Interviewer: The target is an FtsK gamma domain-containing protein from Vibrio.

Target sequence: MSYPMLDSDLEALKQTPELQGRAFGISRIQRFMGFGYNRAAHLVDAAVELGVLTRDQDSDWLVRLTEQN

Starting minibinder sequence: SEERAEELIEMLEEADPDDVIDILERIAPELGAPPLAERIRRIAREAIRRWREEGEISEELEEDLLHGVEVIIAKMEAAQ

Folding the sequences together gives this model.
Amino acid sequence: MSYPMLDSDLEALKQTPELQGRAFGISRIQRFMGFGYNRAAHLVDAAVELGVLTRDQDSDWLVRLTEQN
Amino acid sequence: SEERAEELIEMLEEADPDDVIDILERIAPELGAPPLAERIRRIAREAIRRWREEGEISEELEEDLLHGVEVIIAKMEAAQ
């Protein structure tokens, strides 16, 4: 899924400390990035499609920032 | 069943602002019966408003979370 703000939202996602090193979902994006539900949900969908986020193995409703190695 | 419904409600009652939408997304497929969906909606909205009243979340976050609850419930009702 693509939308005009996607590139800037992806950069903000990668740079939000409260999302690093742990599984998270839409609630934390809403809280720590200040997004409404639709924007947060679209960002998750797009970021997973692009490989920026990966679904958590134990909790498939949550995601993690993909490691950069 | 009513026992399963109580388990789902307990999950929601244990939620905090960091995970409430995610818990709703997880349990949404199991909320097929309209009375249970309506009960879950009320519990979630009451929790969010309580967090705002207690100062745990901002007004803007409260609005964003309430909107998420309504979108999730509307998706479940449309799938009926």

Designer: Every structure and binding effect here is a model's prediction, not a measurement.

Interviewer: What happens with D18V, in a binder loop, together with D64Q in helix 4?

Designer: Predicted binding is reduced, so the start remains the running best. Both mutations remove a negative charge, but neither design can be placed reliably on the target, so contacts cannot explain the difference.

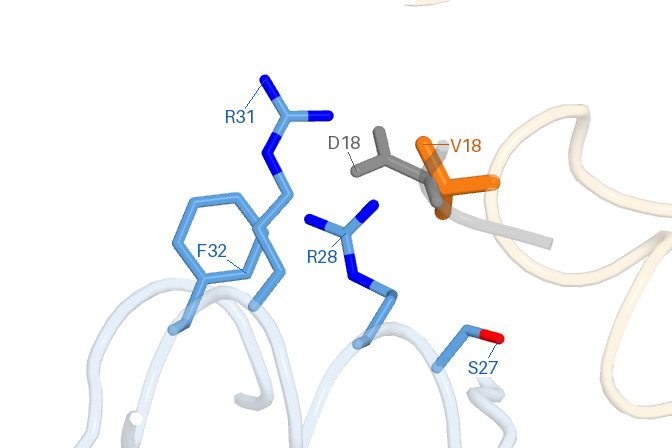
D18V is shown with target Ser27, Arg28, Arg31 and Phe32, the old side chain in gray, the new in orange and the target residues in blue. In every panel, a dashed line is a polar contact in that particular model; the discussion ignores those that don't recur across predictions.

Interviewer: What about K75R, in helix 4?

Designer: It greatly improves predicted binding and is carried forward. The binder now adopts a well-defined position, with its Arg75 hydrogen bonding to target Tyr37. Arginine keeps lysine's charge but reaches farther and offers more hydrogen bond donors, which may suit it to this tyrosine.

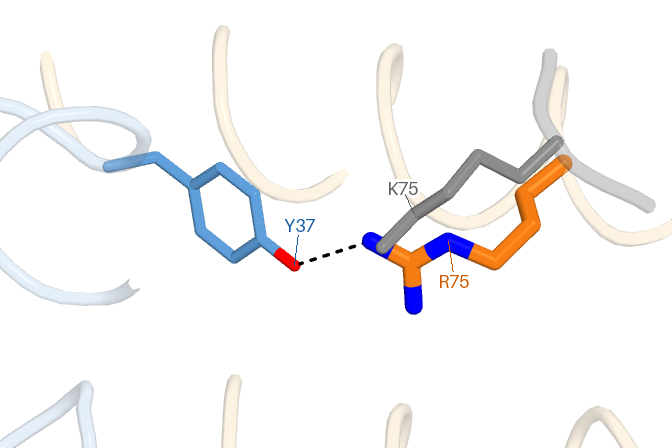
K75R is shown beside target Tyr37.

Interviewer: How do I21T and E25M fare together in helix 2?

Designer: Predicted binding is sharply reduced. In the running best, binder Ile21 rests against target Ile26, Ser27 and Tyr37, and its backbone hydrogen bonds to that serine. Binder Glu25 hydrogen bonds to target Tyr37. The mutant has no dependable placement. Threonine offers less nonpolar surface and methionine lacks the carboxylate, so either could be responsible.

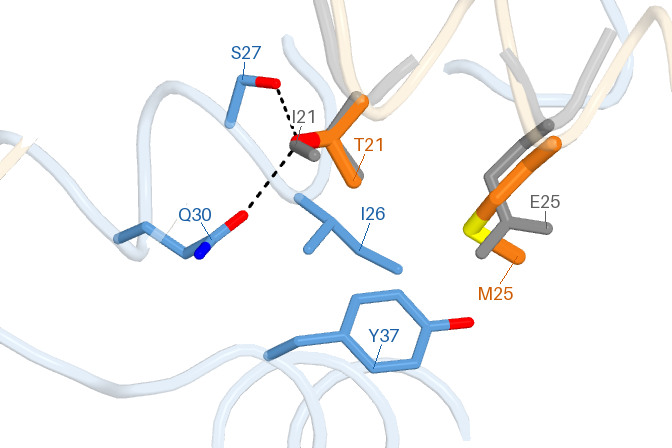
I21T and E25M appear with target Ile26, Ser27, Gln30 and Tyr37.

Interviewer: And I72Y, in helix 4?

Designer: That brings a large reduction in predicted binding. Binder Ile72 lies against target Tyr37, whereas the mutant's position is uncertain. A bulkier ring with a polar tip probably fits poorly where the compact nonpolar side chain sits.

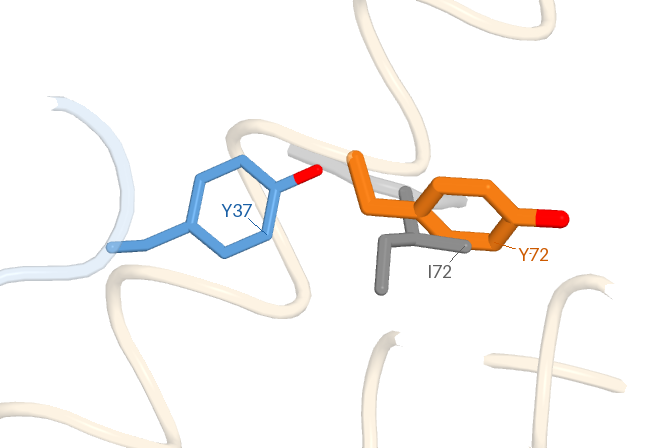
I72Y is overlaid on the earlier design's pose beside target Tyr37.

Interviewer: What does G68W do in the same helix?

Designer: It strongly reduces predicted binding. Binder Gly68 only grazes target Tyr37, and with tryptophan no clear arrangement emerges. A light contact need not mean spare room: having no side chain may be what lets this helix approach the target.

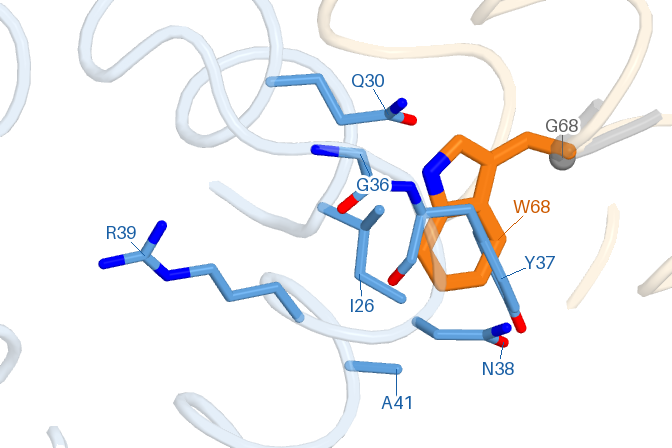
G68W is overlaid on the earlier pose near target Gly36, Tyr37 and Asn38.

Interviewer: How about D64E, also in helix 4?

Designer: Predicted binding is greatly reduced. Binder Asp64 nestles against target Gly36 and hydrogen bonds through its backbone to target Gln30, while the mutant cannot be placed with confidence. The charge is the same, so glutamate's extra length is the likely problem.

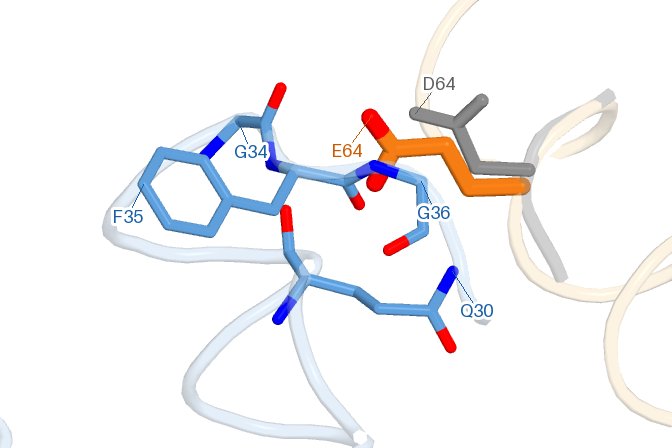
D64E is overlaid on the earlier pose with target Gln30, Gly34, Phe35 and Gly36.

Interviewer: What comes of D19F, in the loop before helix 2?

Designer: Predicted binding is much improved, and D19F joins K75R in the running best. Binder Asp19 only brushes target Ser27, but Phe19 packs against target Trp61 and Leu62, a nonpolar patch that plausibly welcomes a ring. Binder Asp22 also gains contact with target Ile26 and Trp61, and trades a hydrogen bond from its backbone to target Ser27 for one from its side chain.

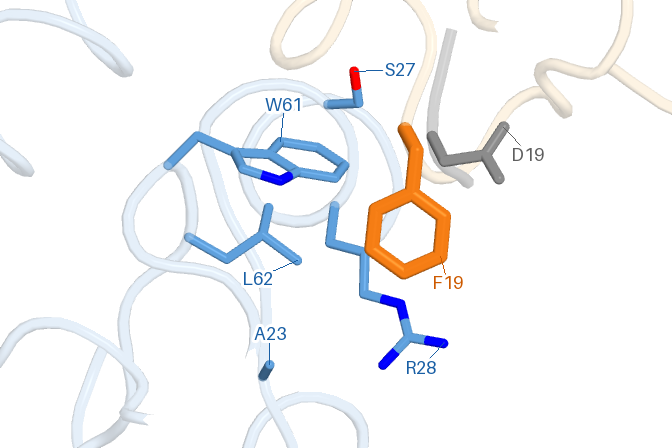
D19F appears with target Ser27, Trp61 and Leu62.

Interviewer: And L61A, in the binder's helix 4?

Designer: This mutation reduces predicted binding. Binder Leu61 lies against target Gln30 and Arg31, whereas alanine scarcely reaches the arginine. Binder Pro17 and Ile57 pick up packing with target Arg31, and binder Leu65 with target Ser27, but binder Glu25 loses its packing with target Ile26. The gains apparently fail to make up for the smaller side chain.

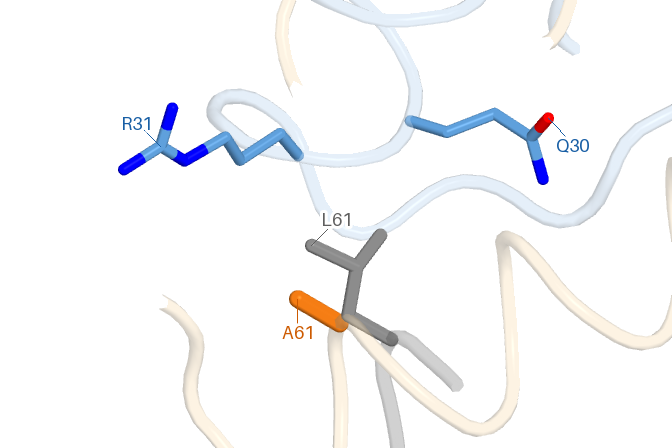
L61A is shown with target Gln30 and Arg31.

Interviewer: What is the effect of the loop mutation D18S?

Designer: Predicted binding is heavily reduced. Binder Asp18 sits against target Arg28 and forms salt bridges with both it and target Arg31. Neutral serine cannot pair with those charges, which probably explains why the mutant finds no settled position.

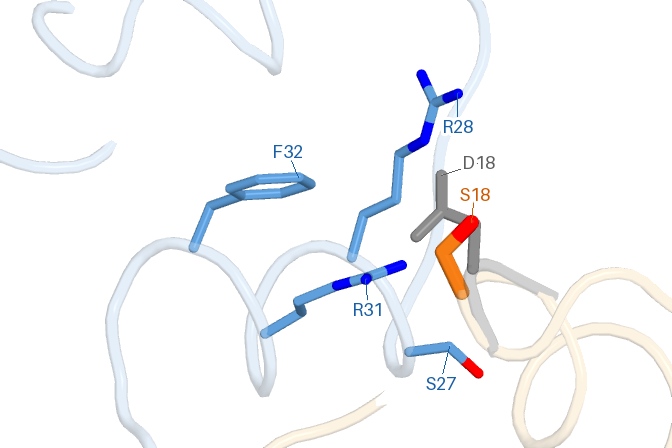
D18S is overlaid on the earlier pose near target Arg28 and Arg31.

Interviewer: Suppose F19Y in that loop is paired with D22Q in helix 2?

Designer: The pair greatly reduces predicted binding, and the placement becomes unreliable. In the running best, binder Phe19 and Asp22 both touch target Trp61 and Leu62. The aspartate also fits against target Gly25 and Ile26, and hydrogen bonds to the target backbone at Ile26 and Ser27 and to that serine's side chain. Longer, neutral glutamine may disrupt this network, though tyrosine's added hydroxyl could also contribute.

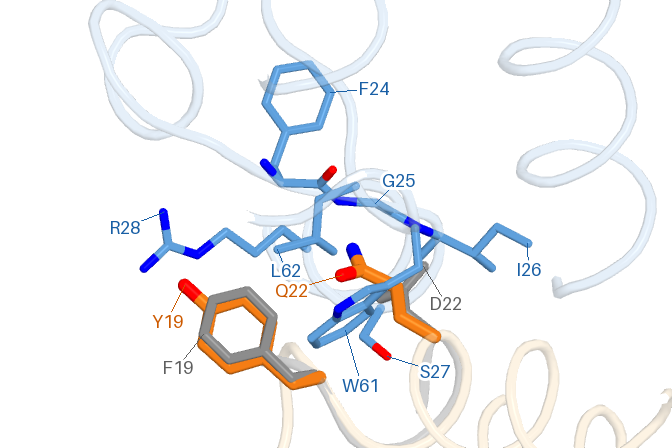
F19Y and D22Q are overlaid on the earlier pose with target Gly25, Ile26, Ser27, Trp61 and Leu62.

Interviewer: What about F19H in the loop with L61F in helix 4?

Designer: Predicted binding is improved, so the running best now carries F19H, L61F and K75R. The partners stay the same: binder His19 meets target Trp61 and Leu62, and binder Phe61 meets target Gln30 and Arg31. Histidine keeps a flat ring while adding polarity, and phenylalanine may cover the two long target side chains more fully. Neither mutation can be credited alone.

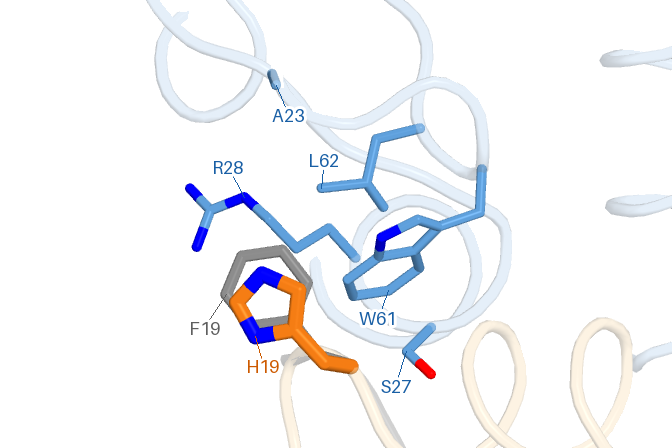
F19H appears with target Ser27, Trp61 and Leu62.

Interviewer: How does F61I compare?

Designer: Predicted binding is sharply reduced. Binder Ile61 keeps the contact with target Arg31 but loses target Gln30, even as binder Pro17 and Leu65 gain packing with the arginine and glutamine, respectively. Alanine loses the same glutamine, suggesting that this position needs to span both residues.

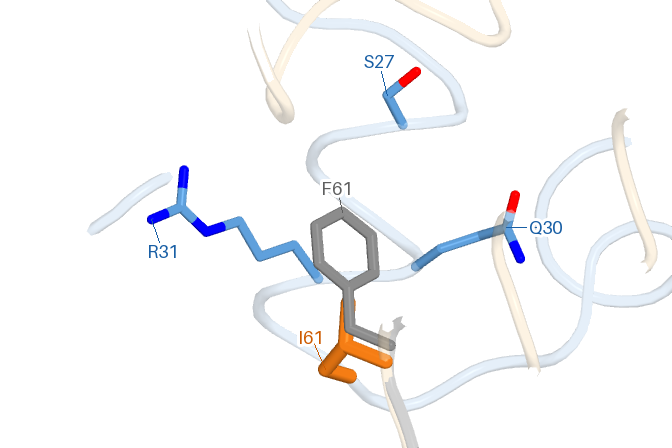
F61I is shown with target Ser27, Gln30 and Arg31.

Interviewer: And P17I, in the loop before helix 2?

Designer: It causes a large reduction in predicted binding. Binder Pro17 only skims target Ser27 and Arg31. Isoleucine packs against that arginine, but the backbone of binder Glu56 loses its hydrogen bond to it. That bond, or proline's stiffening of the loop, may matter more than added packing.

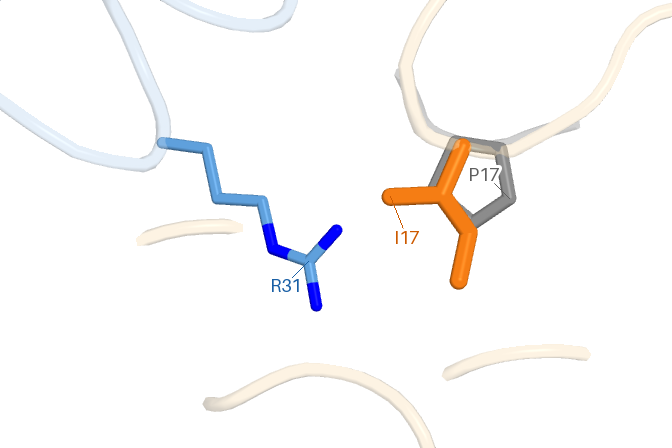
P17I is shown beside target Arg31.

Interviewer: What does A37S do, in helix 3?

Designer: Predicted binding is essentially unchanged, and the mutation is not kept. Neither alanine nor serine makes lasting contact with the target from here, which fits the neutral result.

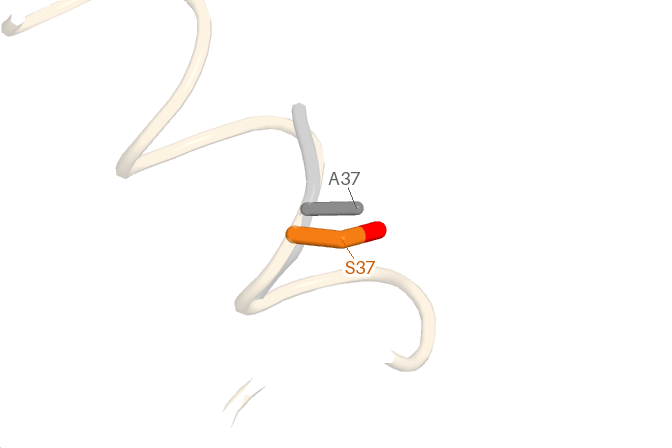
A37S is shown with no target residue close enough to draw.

Interviewer: How does D22H fare in helix 2?

Designer: Predicted binding is strongly reduced, and the mutant lacks a trustworthy placement. This time binder Asp22 changes alone. Its small carboxylate seems suited to accepting hydrogen bonds from target Ile26 and Ser27 at the start of a helix, a fit that histidine's ring probably cannot copy.

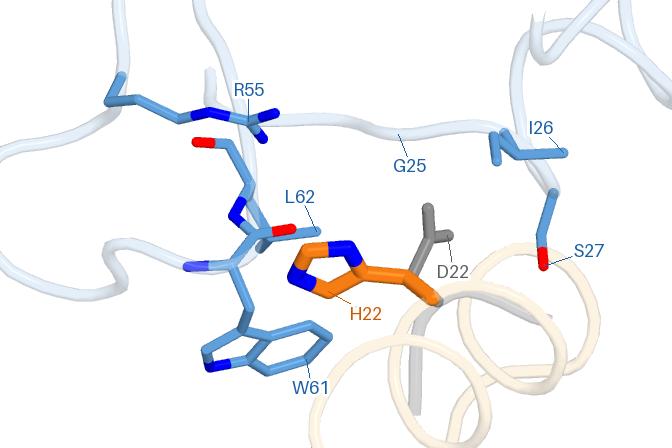
D22H is overlaid on the earlier pose with target Gly25, Ile26, Ser27, Trp61 and Leu62.

Interviewer: What about I57L, in the loop before helix 4?

Designer: It greatly reduces predicted binding. Binder Ile57 makes only glancing contact with target Arg31, yet with leucine the complex is poorly defined. The contacts do not explain so large an effect.

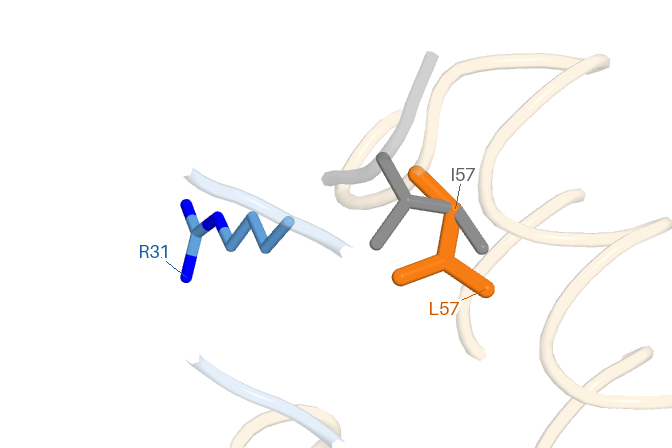
I57L appears beside target Arg31.

Interviewer: And V20A, in helix 2?

Designer: Predicted binding is reduced. Binder Val20 and Ala20 both hydrogen bond through the backbone to target Ser27, so the contacts offer no explanation. Valine may help support the binder's own structure.

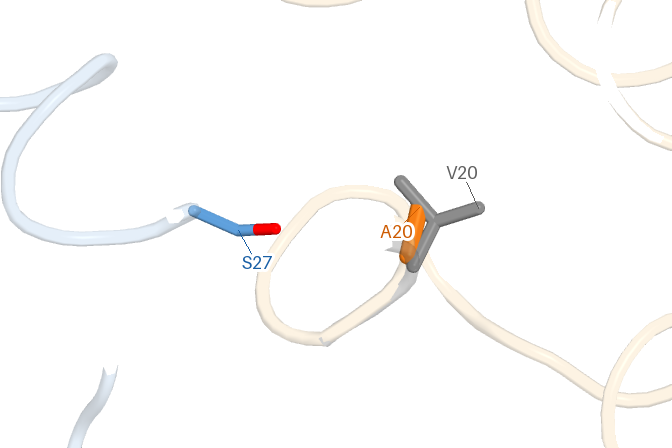
V20A is shown beside target Ser27.

Interviewer: Which design comes out best overall?

Designer: The mutant with F19H, L61F and K75R, whose predicted binding is greatly improved over the start.

Its sequence is: SEERAEELIEMLEEADPDHVIDILERIAPELGAPPLAERIRRIAREAIRRWREEGEISEEFEEDLLHGVEVIIARMEAAQ

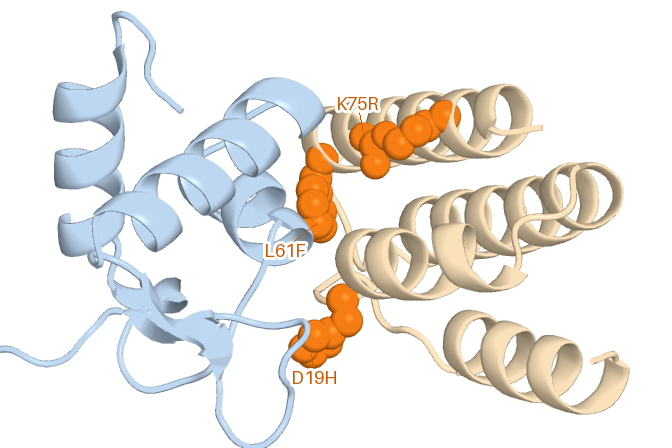
The whole final complex shows the target in pale blue and the binder in pale orange, with the F19H, L61F and K75R side chains as orange spheres.

Interviewer: So what does this target want from a binder?

Designer: The predictions favor short acidic side chains at three binder positions: Asp18 to pair with target Arg28 and Arg31, Asp22 to hydrogen bond with target Ile26 and Ser27, and Asp64 to fit against target Gly36. They favor a histidine or phenylalanine ring at binder position 19, against target Trp61 and Leu62, and a broad nonpolar side chain such as phenylalanine at binder position 61, across target Gln30 and Arg31. Around target Tyr37, the favored binder packs with Ile21, Val71 and Ile72 and hydrogen bonds with Glu25 and Arg75.

The predictions argue against replacing those aspartates, adding large rings at binder positions 68 and 72, or shortening the reach of position 61. They also favor leaving binder Pro17, Val20 and Ile57 alone, even though those side chains contribute little direct contact.